Engineer: The target is L-rhamnose mutarotase from the Terrabacteria group, possibly one domain of it, and the binder is a nanobody.

Target sequence: MERACFTFEIYPDKADEYKQRHDEIWPELVEAIEDAGLKNYSLFRRENQVTAYVECHPDIATAFDKIGATEVNERWSKWFEDVILSLVDDNGDLYWADEVWHLD

Starting nanobody: EVQLVESGGGLVQPGGSLRLSCAASGFNFKYSIMSWVRQAPGKGLEWVATIGMSGNLKYYVDSVKGRFTISRDNAKKSLYLQMNSLRAEDTAVYYCARNKPHYLFPIRPHDFAHRGQGTLVTVSS

A model of the two together, with the target as the first chain:
Amino acid sequence: MERACFTFEIYPDKADEYKQRHDEIWPELVEAIEDAGLKNYSLFRRENQVTAYVECHPDIATAFDKIGATEVNERWSKWFEDVILSLVDDNGDLYWADEVWHLD
Amino acid sequence: EVQLVESGGGLVQPGGSLRLSCAASGFNFKYSIMSWVRQAPGKGLEWVATIGMSGNLKYYVDSVKGRFTISRDNAKKSLYLQMNSLRAEDTAVYYCARNKPHYLFPIRPHDFAHRGQGTLVTVSS
């Protein structure tokens, strides 16, 4: 199991919309997330910055490959194009956070 | 600065083999989905193969299945395409490509953020 953490920005006036769409998450997407081995998936927002945390089984690469291969994830990602202000840095990378400490 | 540098192209007879390489730099290679795409003379860009971050999920266009093998070495930040049983129709410039990330999970097999300069493969008698 590996812990993934990354951040991104939403449009400042889209915070309520961001929450509402997640509250109405598609059942097909929930199933795909579970089947990919993603557990304890949390989204934290401070102002317009969102921090994503998720636990990946067996690891980040395998779980992200599985969910990313699904058609439902593609539809979900496209659905959010009008809410996401900035997803990646200048090099096209997600803003990954390194795990520097952990206590069970 | 993102760089993708292809190599290994050349002239080969039908039935021959070539191995293409792509050296990547300036981005998080191990958490990127990577693809090969090609452009035959006078034609549009055609997707050839995609490989997942783990190296275990591989997808191919039907015309190359069983003949081409995509692979990666995350430690060397390198992408490969082993091309066997080459045909005249495989003649093209081959490009190493990095797929665009998506909002929740950064995988779309046909959307490309970056592409290299290409390497020419010519299959001719």

Where is the site?

Analyst: It spans target helices bearing Phe64, Asp65 and Trp76, and a loop bearing Asn91, Asp93 and Trp96. Numbering is sequential along each chain, not by an antibody scheme. Every structure and effect on binding here comes from computation rather than measurement.

Engineer: What do Tyr31→Val in CDR1 and His102→Tyr in CDR3 do?

Analyst: Predicted affinity falls, so the start remains the current lead. Valine keeps target Trp96 but no longer reaches Ile60, while Tyr102 rests on target Ser77 as histidine did. The lost packing may outweigh new contacts from neighboring CDR3 residues.

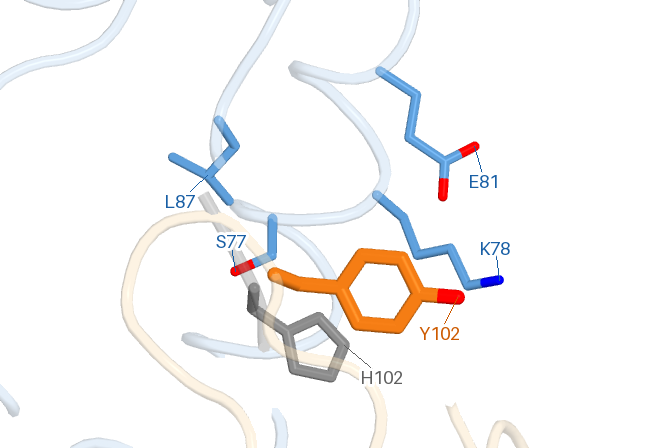
His102→Tyr near target Ser77 and Glu81, with the old side chain gray, the new one orange and target residues blue. Here and below, any dashes link polar atoms that lie close in one sampled model; the discussion ignores those that don't recur across predictions.

Engineer: And Gly52→His in CDR2 with Leu104→Thr in CDR3?

Analyst: That candidate is computed to be strongly unfavorable. Gly52 grazed target Asp65 and Leu104 lay against target Trp76, but now no reliable pose emerges. Crowding at 52 or lost hydrophobic contact at 104 could be responsible.

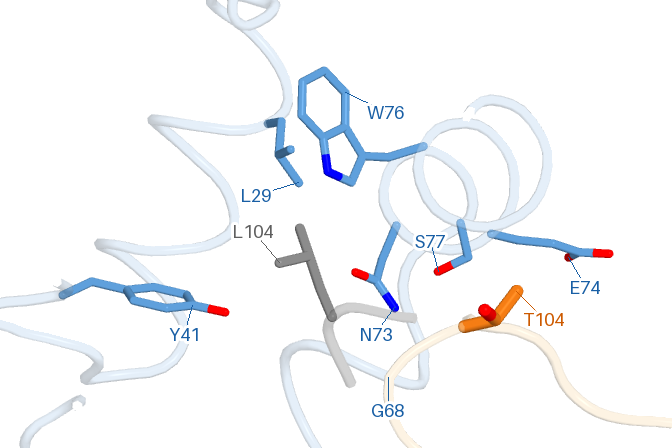
Leu104→Thr laid onto the earlier pose, near target Tyr41, Asn73 and Trp76.

Engineer: What about Ser54→Ala in CDR2 and Tyr103→Arg in CDR3?

Analyst: The predicted effect is positive, and this becomes the current lead. Alanine loses serine's side-chain hydrogen bond to target Asp65 but keeps the backbone one. Arginine gives up tyrosine's packing on target Phe8, Trp76, Ser77, Phe80 and Ile84, and only brushes Glu81. The pose shifts, and these contacts don't explain the gain.

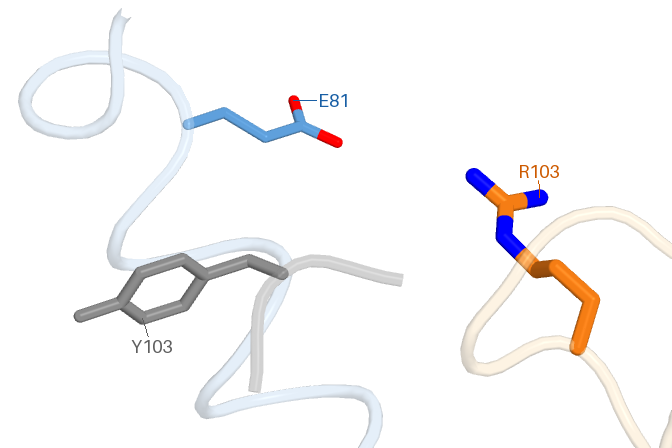
Tyr103→Arg near target Glu81, with the old binder laid onto the new pose.

Engineer: How do Gly52→Asn and Met53→Thr fare in CDR2?

Analyst: Predicted affinity falls sharply, and the binder cannot be placed with confidence. Met53 covered target Ala61, Phe64 and Asp65, which the shorter threonine may fail to do. Asparagine may also need room that glycine did not.

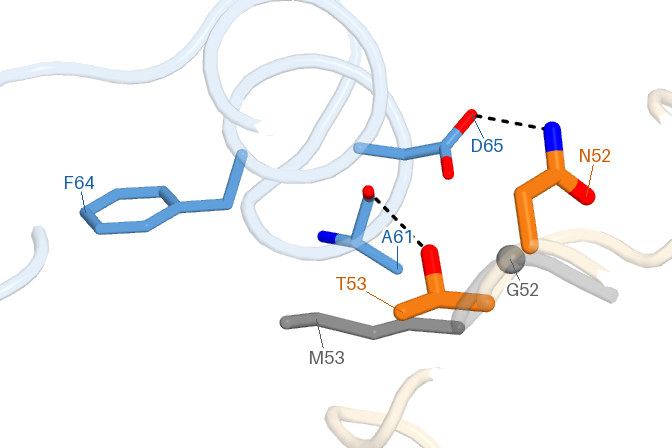
Gly52→Asn and Met53→Thr near target Ala61, Phe64 and Asp65.

Engineer: In the same loop, Met53→Phe with Leu57→Ile?

Analyst: The predicted effect is strongly negative. Phe53 retains methionine's partners and Ile57 still meets target Asp65, while binder Leu104 leaves target Ala69. That hardly explains so large a drop, though a rigid ring or a beta-branched side chain might fit less comfortably.

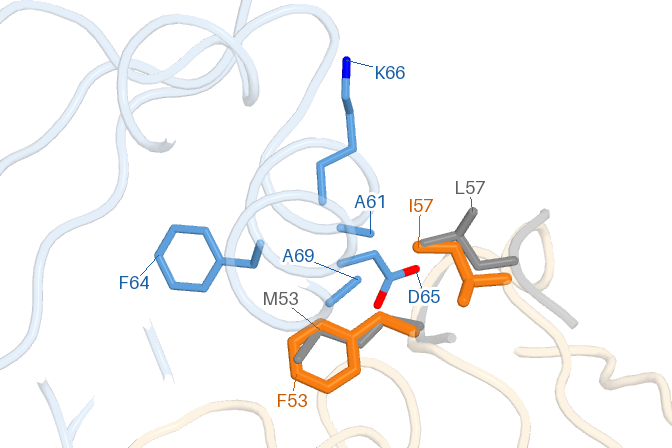
Met53→Phe and Leu57→Ile beside target Ala61, Phe64 and Asp65.

Engineer: Suppose Asn28→Gly in CDR1 comes with Gly52→Glu.

Analyst: The pair is computed to be very unfavorable, with no dependable pose. Asn28 made a backbone hydrogen bond to target Asp93, and glycine could loosen that stretch. Glutamate at 52 would bring both bulk and like charge toward target Asp65.

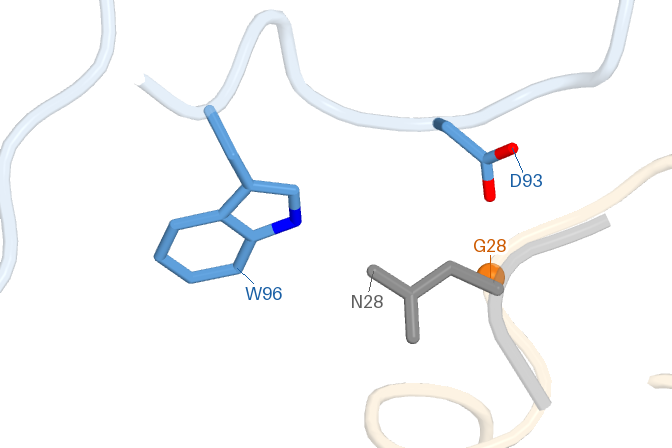
Asn28→Gly near target Asp93 and Trp96.

Engineer: And Gly52→Lys with Phe105→Leu in CDR3?

Analyst: Predicted affinity falls steeply, and the pose is again uncertain. Phe105 lay against target Ala69 in the current lead. Lysine could complement target Asp65, so the trouble at 52 may be size or backbone shape rather than charge, although each replacement has a companion swap.

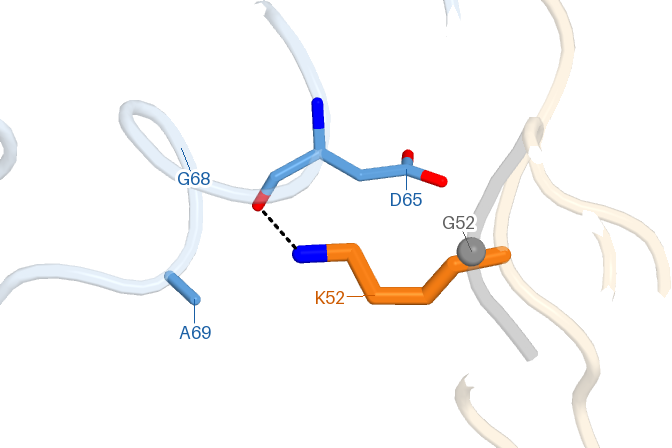
Gly52→Lys near target Asp65, Gly68 and Ala69.

Engineer: What follows from Gly26→Tyr in CDR1 and His114→Ile in CDR3?

Analyst: Predicted affinity is essentially unchanged, so neither is kept. Position 26 holds its backbone hydrogen bond to target Asn91, which needs no particular side chain. Position 114 loses only a marginal contact with that same residue.

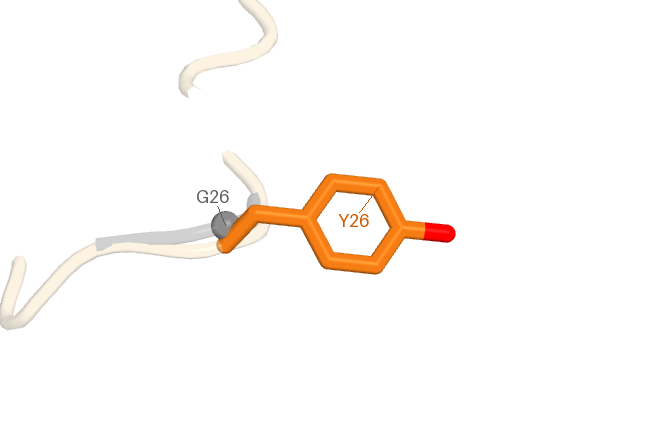
Gly26→Tyr, with no target residue close enough to be drawn.

Engineer: How about Asn28→Lys and Leu104→Asn?

Analyst: The predicted effect is about neutral, and the current lead stays. Lys28 keeps the backbone bond to target Asp93 and adds packing there and on Trp96. Asn104 leaves target Ala69 and just skims Glu74, so gain and loss may cancel.

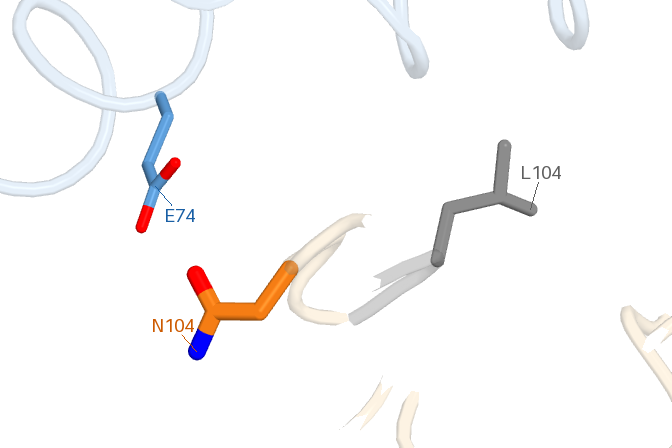
Leu104→Asn near target Glu74, with the old binder laid onto the new pose.

Engineer: What do Leu104→Phe and Pro106→Ala do in CDR3?

Analyst: Predicted affinity rises greatly, making this the current lead. In a shifted pose, Phe104 trades target Ala69 for Trp76, Phe80 and Ile84, plus a backbone hydrogen bond to Asn73. Pro106 had no steady contact, and alanine touches the target only lightly. Plausibly the ring suits this hydrophobic patch while removing proline frees the loop, but neither swap is isolated.

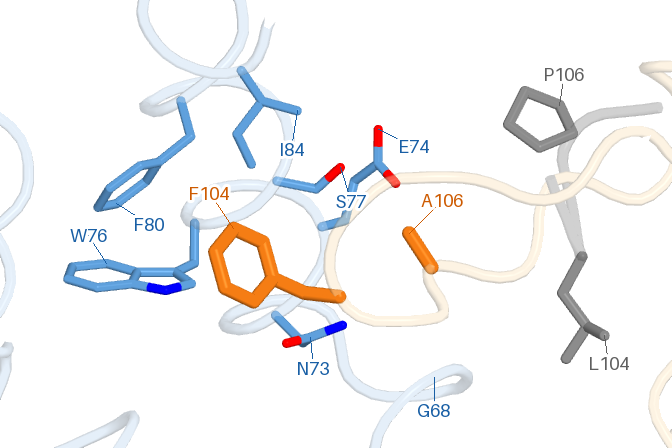
Leu104→Phe and Pro106→Ala near target Asn73, Trp76, Phe80 and Ile84, with the old binder laid onto the new pose.

Engineer: And Pro101→Val with Arg103→Tyr in that loop?

Analyst: This candidate is computed to be favorable, and both swaps carry forward. Valine keeps target Val88 and adds Leu94. Arg103 lay along target Ser77, Phe80, Glu81 and Ile84. Tyrosine nestles among target Phe8, Tyr18, Trp76, Phe80, Ile84 and Leu87, hydrogen bonding to Tyr18 and His22. A ring with a polar tip seems suited to that pocket. Binder Phe104 meanwhile moves toward target Ile33 and Tyr41.

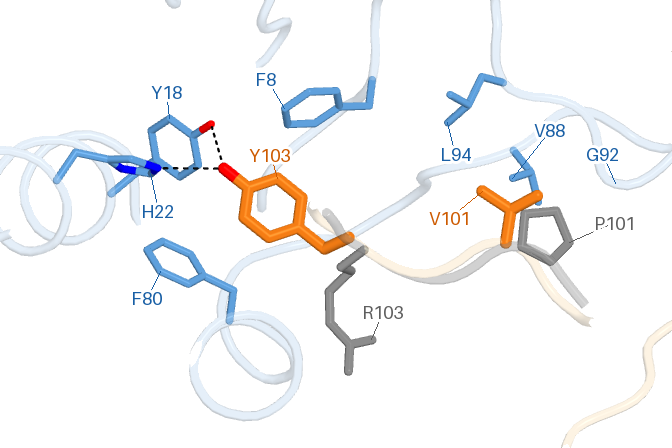
Pro101→Val and Arg103→Tyr with target Tyr18, His22, Phe80, Val88 and Leu94.

Engineer: What about Tyr31→Phe and Met53→Leu?

Analyst: Predicted affinity holds about level, so the current lead stands. Phe31 still meets target Ile60 and Trp96, suggesting the hydroxyl is dispensable. Leu53 preserves methionine's contacts with target Ala61, Phe64 and Asp65, as a similarly sized aliphatic residue might.

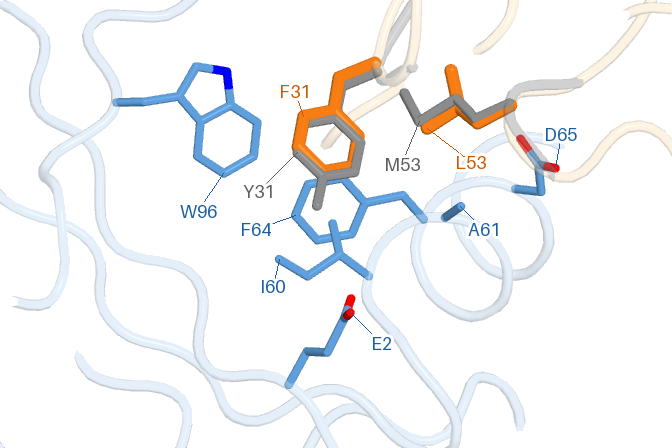
Tyr31→Phe and Met53→Leu with target Ile60, Phe64, Asp65 and Trp96.

Engineer: Take Tyr103→Arg together with Phe105→Tyr.

Analyst: The predicted effect is negative. Arginine hydrogen bonds to target His22 and Tyr41 but sheds much of the ring's packing. Tyr105 keeps target Phe64 and Leu94 while exchanging Phe6 for Trp96, and binder Phe104 slips off target Trp76. The added hydroxyl may be unwelcome in these nonpolar surroundings.

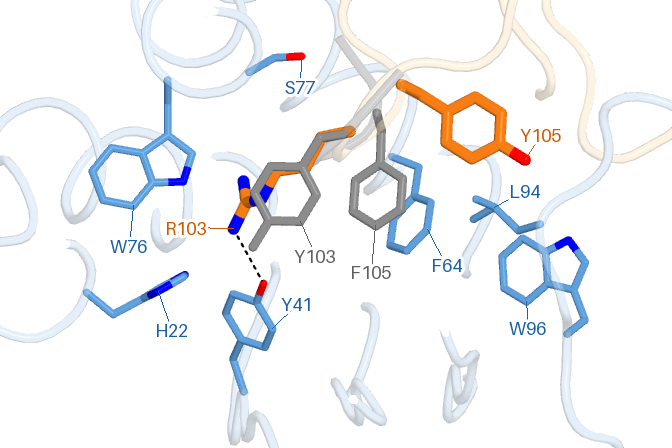
Tyr103→Arg and Phe105→Tyr with target His22, Tyr41, Phe64 and Trp96.

Engineer: How do Gly26→Glu and Val101→Leu compare?

Analyst: They are computed to be roughly neutral and are not retained. Glu26 maintains the backbone bond to target Asn91. Leucine adds target Leu87 to Val88 and Leu94, so valine may already supply the useful hydrophobic contact.

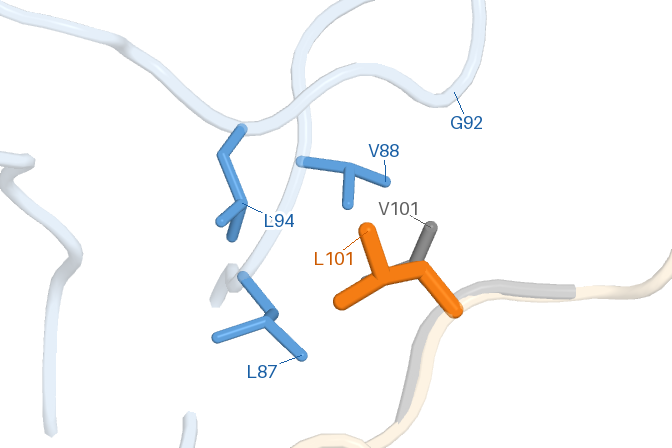
Val101→Leu beside target Leu87, Val88 and Leu94.

Engineer: And Gly26→Met with Tyr103→Arg?

Analyst: Predicted affinity hardly moves, leaving the current lead in place. Met26 keeps the same backbone bond. Arginine loses the bonds to target Tyr18 and His22 but lies along Ser77, Phe80, Glu81 and Ile84. Its apparent tolerance here points toward Phe105→Tyr as the earlier liability, without proving it.

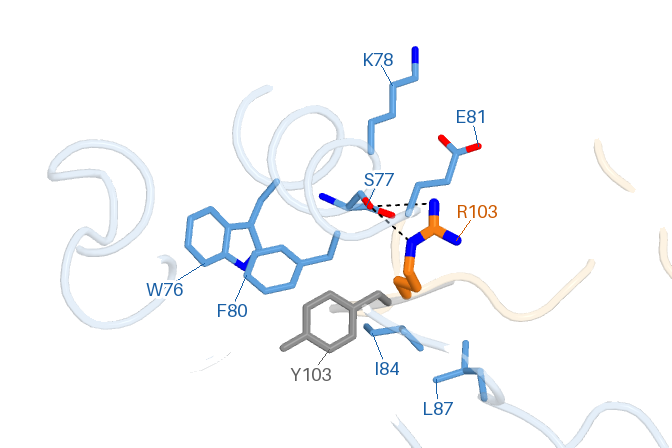
Tyr103→Arg near target Ser77, Phe80, Glu81 and Ile84.

Engineer: What happens with Met53→Gly and, in CDR3, Arg108→Tyr?

Analyst: Predicted affinity falls. Glycine retains the backbone bond to target Asp65 but none of methionine's packing. Tyrosine still meets target Glu74, yet cannot replace arginine's salt bridges to Glu74 and Glu81, and the bond to Ser77 goes too. Either swap could account for the drop.

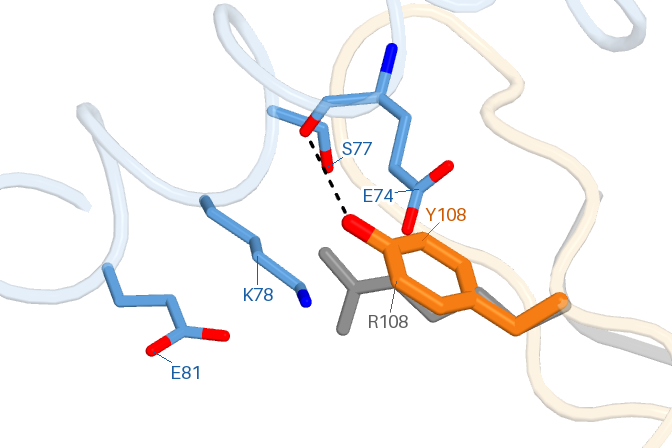
Arg108→Tyr near target Glu74, Ser77 and Glu81.

Engineer: What of the binder's Ile33→Tyr in CDR1, with Phe104→His?

Analyst: The predicted effect is about neutral, so neither is adopted. Binder Ile33 grazed target Asp65, whereas tyrosine bonds to the backbone of target Phe64. His104 stays against target Ile33, Tyr41 and Trp76 and adds hydrogen bonds to Tyr41 and Asn73. Binder Tyr103 loses some packing and its bond to target His22, perhaps offsetting those additions.

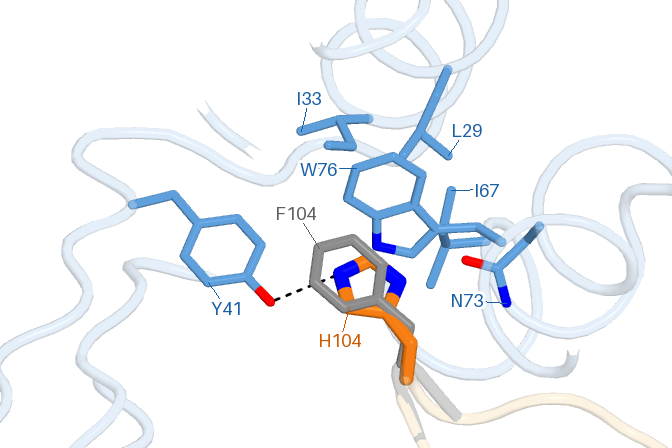
Phe104→His among target Ile33, Tyr41, Asn73 and Trp76.

Engineer: Which design is best overall?

Analyst: The one carrying Ser54→Ala, Pro101→Val, Leu104→Phe and Pro106→Ala, with Tyr103 restored. Its predicted affinity is far above the start's, and its interface is modelled confidently.

Final nanobody: EVQLVESGGGLVQPGGSLRLSCAASGFNFKYSIMSWVRQAPGKGLEWVATIGMAGNLKYYVDSVKGRFTISRDNAKKSLYLQMNSLRAEDTAVYYCARNKVHYFFAIRPHDFAHRGQGTLVTVSS

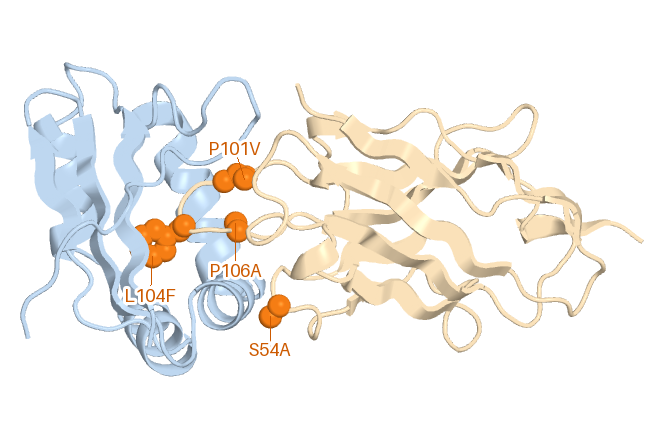
The final complex, with the target pale blue, the binder pale orange and side chains that differ from the start as orange spheres.

Engineer: So what does this target want from a binder?

Analyst: The predictions favor a hydrophobic, largely aromatic CDR3 tip: valine or leucine at 101 against target Val88 and Leu94, a ring at 104 beside target Trp76, and phenylalanine at 105 against target Phe6 and Phe64, followed by alanine at 106. Binder Tyr103 fills the pocket by target Tyr18 and His22, though arginine can be tolerated. Positive charges flank this tip, with binder Arg108 meeting target Glu74 and Glu81, and the unvaried Arg98 meeting target Asp93.

Elsewhere on the binder they favor an aromatic at 31 and methionine or leucine at 53, while 26, which bonds through its backbone, accepts varied side chains. Since the swaps come in pairs, the cautions are inferences: avoid replacing Gly52, shrinking 31 or 53, combining Phe53 with Ile57, adding a hydroxyl at 105, or removing the charge at 108.